Student: The target is a PCI domain-containing protein from Candida, possibly a single domain of it: MSTHNIILDIINDSSSSKIDQLNQLQNVITQLSKTELLELNVSSINIESFKLIVNLLKIESIMTNYPKEPLIKTLIEQDSAINATGITFLSPSTTTTDEEQYINTFIKAKLNDLQSDYQYLFKELQYDNFIDLINKKMLILNNLNNNGINISSLKDKLNLKILQLYLISNYDFRNDNILNHLINEIHQQQQQQENKYINEIEILREVQSQPFVSYELFKTIIDHDFNNSYYQIINQLMKFDKLYRNIIENNIIKLTNYFTNIEIKTIHQLFELSPPPTSKTTSTTNNLPTIDIESMIFDMIIKNKFRNVTTIDQLNQTVSFNNDDNKNNNEDGIKYIGGLVNQAYMKI

The starting design is a 91-residue minibinder: GYKELLEKLKEAFASGDASFDDFKEFFKELREFLKEIIKNPYSDDYKERRDDFFEMPLLLLMIIRKSPLSPEEKKEFLIELQEILEEFAKN

How does it sit?

Tutor: All structures and binding effects here are computed, not measured. On the binder's third helix, Phe54, Leu58, Leu61 and Met62 cover a largely nonpolar target surface including Pro211, Tyr258, Ile337 and Val341. Its fourth helix lies along the target helix bearing Ile334, Val341 and Tyr345. This design is our first baseline.

Student: Should the paired replacements Pro57→Ser and Ile79→Met be avoided?

Tutor: No, they boost predicted binding and enter the baseline. In the third helix, Ser57 rests against target Ile337, which proline only grazes. In the fourth, Met79 keeps isoleucine's contact with target Tyr345. Removing proline may relax the helix, but neither replacement can be credited separately.

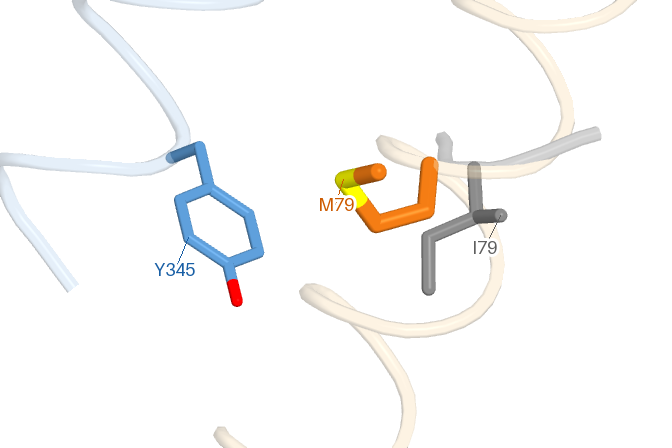
Ile79→Met beside target Tyr345, with the old side chain gray, the new one orange and target residues blue. Each close-up shows one of several predicted models, with close polar atoms joined by dashes; a bond that most other predictions lack is treated as absent in the text.

Student: Do Met62→Arg and Ala89→Leu make the association less stable?

Tutor: Yes, much less in the prediction, so the baseline stays. Met62 lies against target Pro211 and Ala89 against target Ile334; with both replaced, no reliable binding arrangement emerges. Charge at the first site or bulk at the second could be responsible.

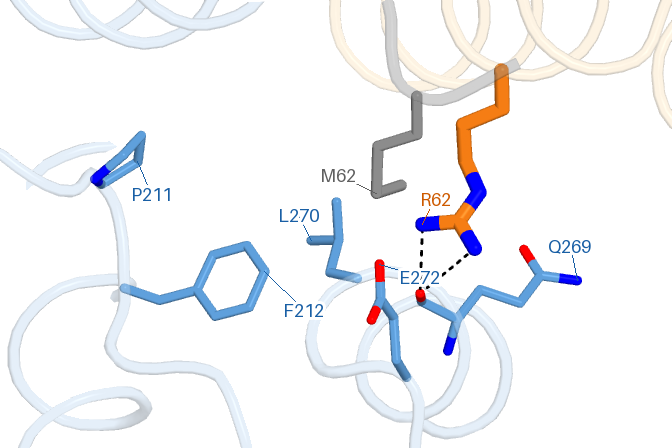
Met62→Arg with target Pro211, Phe212, Gln269, Leu270 and Glu272.

Student: True or false: relative to the baseline, Leu59→Phe with Lys74→Met would favor binding.

Tutor: False; predicted binding is about the same, and neither is kept. Leu59 only brushes target Leu270, whereas phenylalanine lies against both it and Gln269. Methionine at 74 touches target Ile348 as lysine does. Binder Lys10 and Glu55 also gain hydrogen bonds to target Thr266, so added contacts need not bring an advantage.

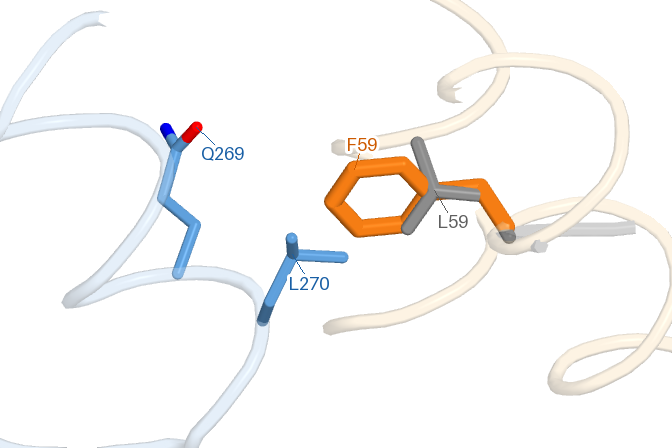
Leu59→Phe beside target Gln269 and Leu270.

Student: Suppose Met62→Arg were present alone. Would this be a poorer binder?

Tutor: Yes, a far poorer one is predicted, again with no dependable placement, so Met62 stays. This replacement suffices without Ala89→Leu. Methionine's nonpolar chain suits target Pro211, while arginine probably brings a charge where it is poorly accommodated.

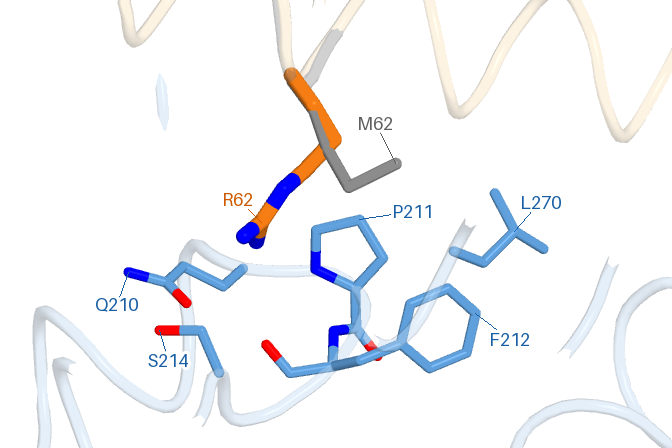
Met62→Arg, with the variant laid onto the baseline's pose, near target Gln210, Pro211, Phe212 and Leu270.

Student: Is Phe54→Leu a gain-of-affinity replacement?

Tutor: No, it reduces predicted affinity and is dropped. Phenylalanine contacts target Gly333, Ile334 and Ile337; leucine retains only the isoleucines. Binder Tyr46 also loses its hydrogen bond to target Asn330, and binder Lys47 its salt bridge to target Asp324. The cost may therefore lie partly in how the neighbors settle.

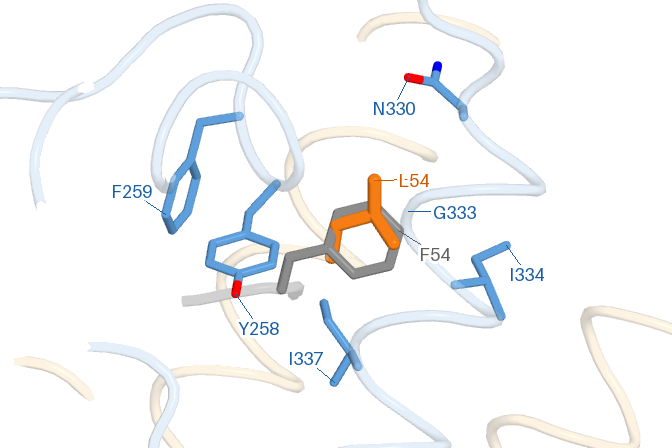
Phe54→Leu near target Tyr258, Phe259, Gly333, Ile334 and Ile337.

Student: What does Lys47→Ser do to affinity?

Tutor: It raises predicted affinity and joins the baseline. The third helix gives up its salt bridge to target Asp324, and serine only skims target Thr260 and Asn326. Meanwhile binder Arg50 switches its hydrogen bond from target Asn330 to Thr260, binder Asp51 loses one to Thr260, and binder Phe54 and Leu61 reach target Tyr258 and Pro211, respectively. A shorter side chain may let the helix seat better.

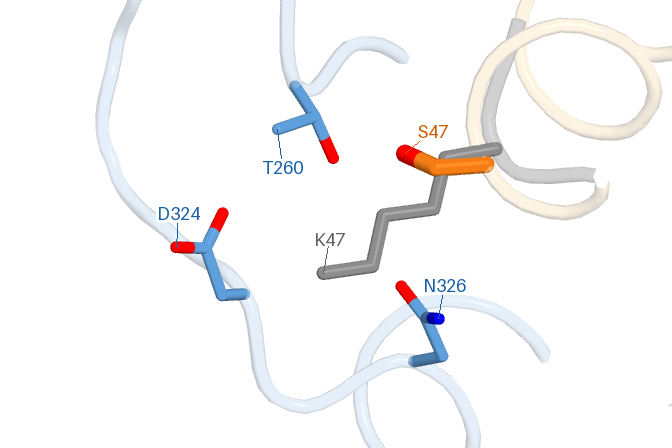
Lys47→Ser near target Thr260, Asp324 and Asn326.

Student: Should Leu78→Gln with Leu85→Glu be avoided?

Tutor: Yes, predicted binding drops sharply, with no trustworthy pose, and both leucines stay. On the fourth helix, Leu78 covers target Val341, Ala344 and Tyr345, while Leu85 meets Ile337. Polar groups would probably shed water there without finding partners, though the blame cannot be divided between them.

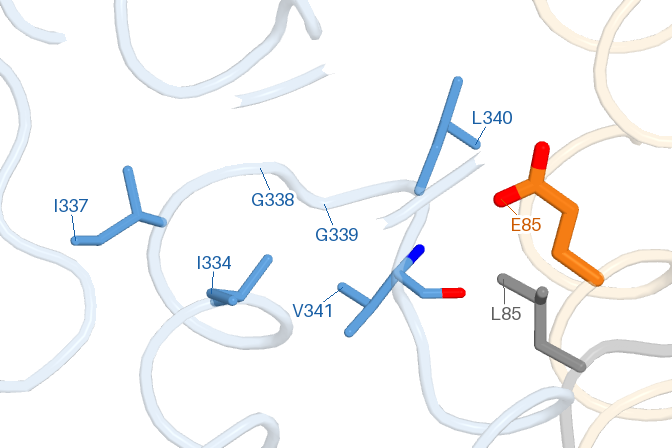
Leu85→Glu near target Ile334, Ile337, Gly338 and Val341.

Student: Does Leu58→Lys make the association less stable?

Tutor: Yes, the modelled association is far less stable, and the replacement is discarded. Leu58 nestles among target Pro211, Tyr258, Phe259 and Ile337. With lysine the binder finds no convincing position, plausibly because burying a charge among those rings and hydrocarbons is costly.

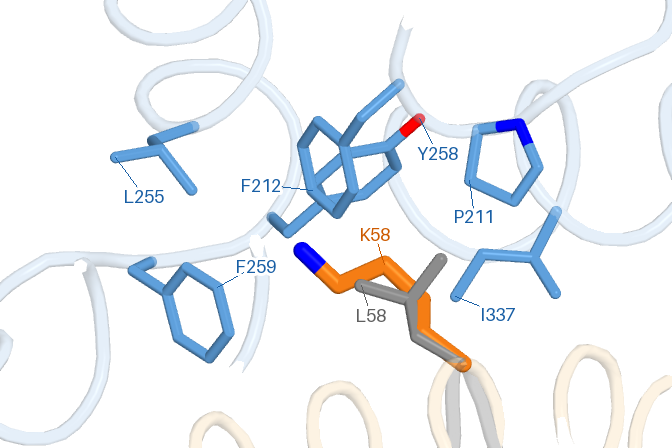
Leu58→Lys, with the variant laid onto the baseline's pose, among target Pro211, Phe212, Tyr258, Phe259 and Ile337.

Student: True or false: Tyr46→Lys with Arg65→Gln would favor binding over the baseline.

Tutor: False; computed binding is essentially unaffected, so the baseline stands. Tyr46 touches target Asn326 and hydrogen-bonds to Asn330, while lysine makes no lasting contact. Position 65 trades a salt bridge with target Glu206 for a hydrogen bond to Gln210 and contact with Ala344. Binder Arg50 moves its hydrogen bonding from target Thr260 to Asn330 and the Tyr258 backbone. Losses and gains may cancel.

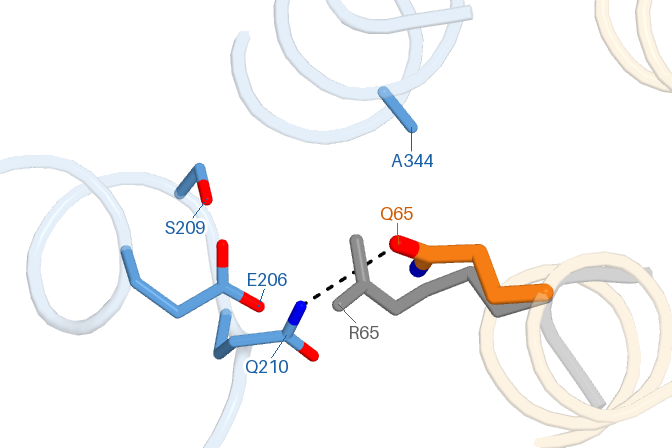
Arg65→Gln near target Glu206, Ser209, Gln210 and Ala344.

Student: Suppose Asp51→Gln and Lys75→Asn were present. Would the binder be poorer?

Tutor: Yes, far poorer by prediction, with no settled pose, so neither is adopted. Asp51, on the third helix, lies against target Phe259 and Thr260 and hydrogen-bonds to the backbone of Thr260 and Asn261. Lys75, on the fourth, rests on target Tyr345 and Ile348. Glutamine may be too long for the first role, or asparagine too short for the second.

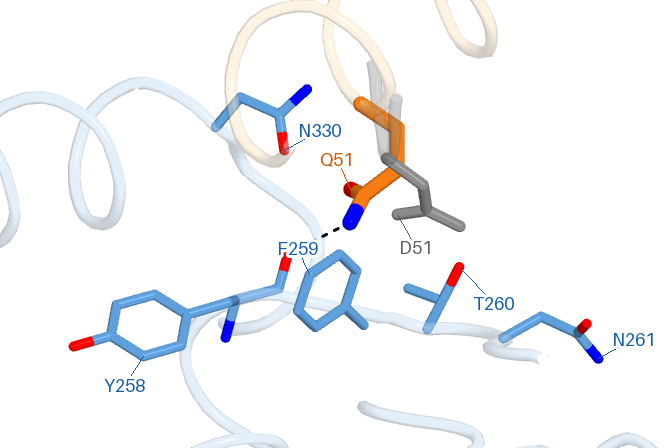
Asp51→Gln near target Phe259, Thr260 and Asn261.

Student: Is Leu78→Ile a gain-of-affinity replacement?

Tutor: No, it greatly reduces predicted affinity, and leucine remains. Both side chains touch target Val341, Ala344 and Tyr345, so the contacts do not explain it. Isoleucine branches closer to the backbone, which might spoil the fit or strain the helix.

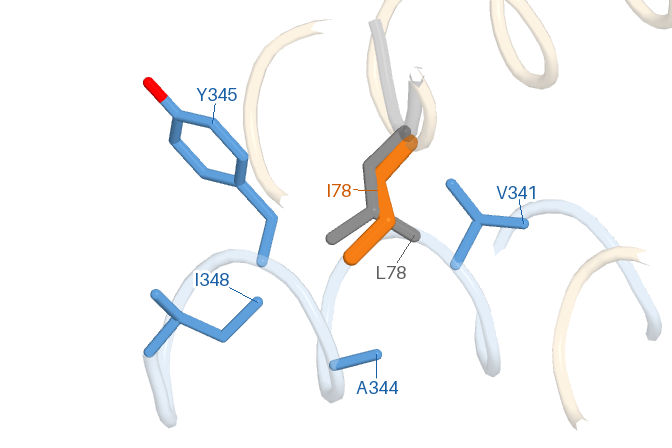
Leu78→Ile against target Val341, Ala344, Tyr345 and Ile348.

Student: What does Asp51→Val do to affinity?

Tutor: It lowers predicted affinity steeply, leaving no credible pose, and the baseline is unchanged. Valine's side chain cannot hydrogen-bond to the backbone of target Thr260 and Asn261. Together with the design carrying glutamine here, this suggests that aspartate's short reach and charged tip suit the site.

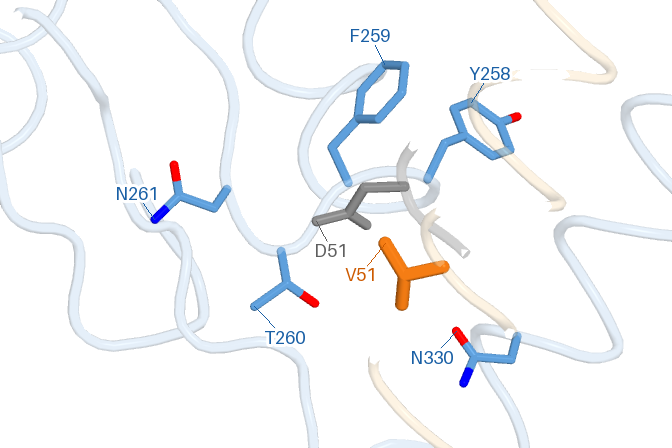
Asp51→Val near target Phe259, Thr260 and Asn261.

Student: Should Leu58→Ile be avoided?

Tutor: Yes, predicted binding drops, though less than with lysine, so Leu58 stays. Isoleucine keeps the contacts with target Pro211, Tyr258, Phe259 and Ile337, and binder Arg50 even gains a hydrogen bond to target Asn330. Those contacts leave the decline unexplained; the pocket presumably selects for shape as well as nonpolar character.

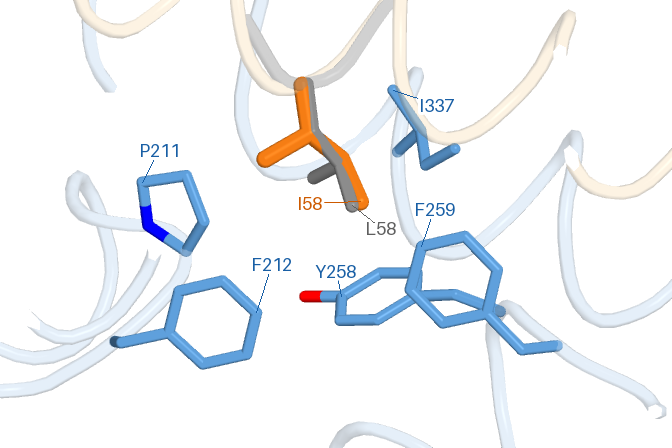
Leu58→Ile among target Pro211, Phe212, Tyr258, Phe259 and Ile337.

Student: Does Phe54→Ala make the association less stable?

Tutor: No, it becomes more stable in the model, and this is the new baseline. Alanine touches only target Phe259, giving up the ring's contacts with Tyr258, Asn330, Gly333, Ile334 and Ile337. Binder Phe53 now reaches target Ile334, Gln82 meets target Gly338, and Asp51 gains a hydrogen bond to target Thr260, although binder Tyr46 and Arg50 lose hydrogen bonds. Since leucine fares worse than phenylalanine in an earlier baseline, smaller is not simply better. Perhaps only alanine frees enough room for the neighbors to repack.

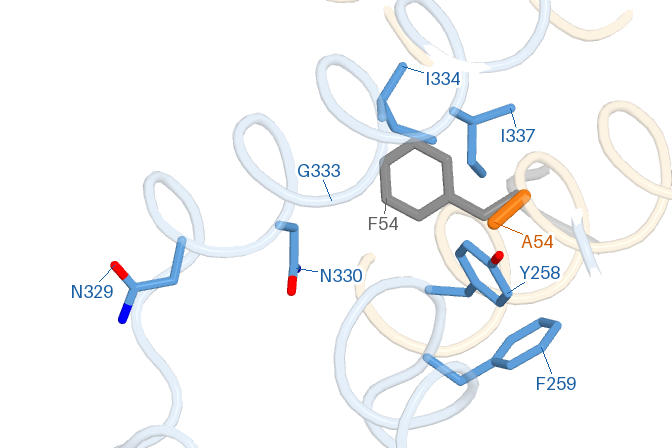
Phe54→Ala near target Tyr258, Phe259, Asn330, Ile334 and Ile337.

Student: True or false: relative to that baseline, Leu81→Arg would favor binding.

Tutor: False; it is predicted to disfavor binding strongly and is not kept. Leu81, on the fourth helix, sits against target Val341, whereas arginine scarcely reaches Ala344. The whole binder shifts, and its Lys10 and Phe13 lose their contacts with target Gln269 and Leu270. A long, charged side chain seems ill suited to this nonpolar stretch.

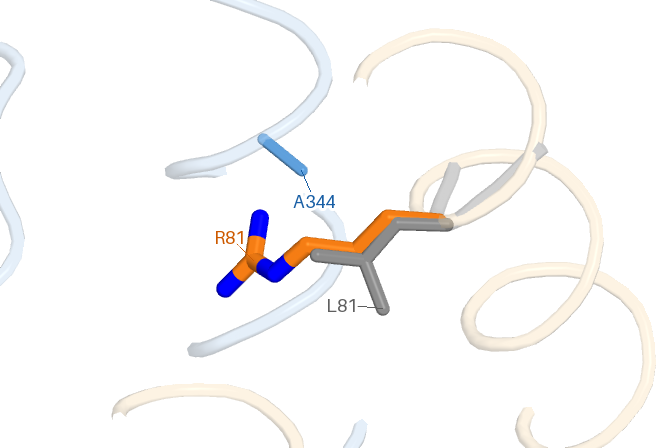
Leu81→Arg beside target Ala344, with the old binder laid onto the new pose.

Student: Which design is best overall?

Tutor: The one carrying Lys47→Ser, Phe54→Ala, Pro57→Ser and Ile79→Met. It is predicted to bind far better than the start, with a confidently modelled interface. Its sequence is: GYKELLEKLKEAFASGDASFDDFKEFFKELREFLKEIIKNPYSDDYSERRDDFAEMSLLLLMIIRKSPLSPEEKKEFLMELQEILEEFAKN

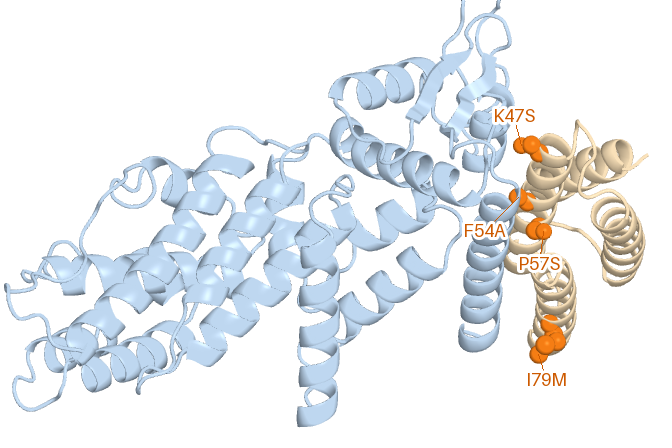
The whole final complex, with the target pale blue, the binder pale orange and side chains that differ from the start as orange spheres.

Student: What does this target want from a binder?

Tutor: The predictions favor a well-fitted nonpolar center. Binder Leu58 fills the pocket formed by target Pro211, Tyr258, Phe259 and Ile337, with Met62 alongside against Pro211. Binder Leu78 and Leu81 cover the target helix around Val341, as does Leu85, though it is only replaced in a pair. Beside this center, binder Asp51 supplies a short hydrogen-bond acceptor for the backbone of target Thr260 and Asn261.

They also favor serine at binder position 47, alanine at 54, and Ser57 with Met79 as a pair. Positions 46, 59, 65 and 74 appear more tolerant, judging from paired replacements. They disfavor positive charge at 58, 62 or 81, polar side chains at 78 and 85 together, valine at 51 and leucine at 54. Even isoleucine is disfavored at 58 and 78, where leucine's particular shape seems to matter.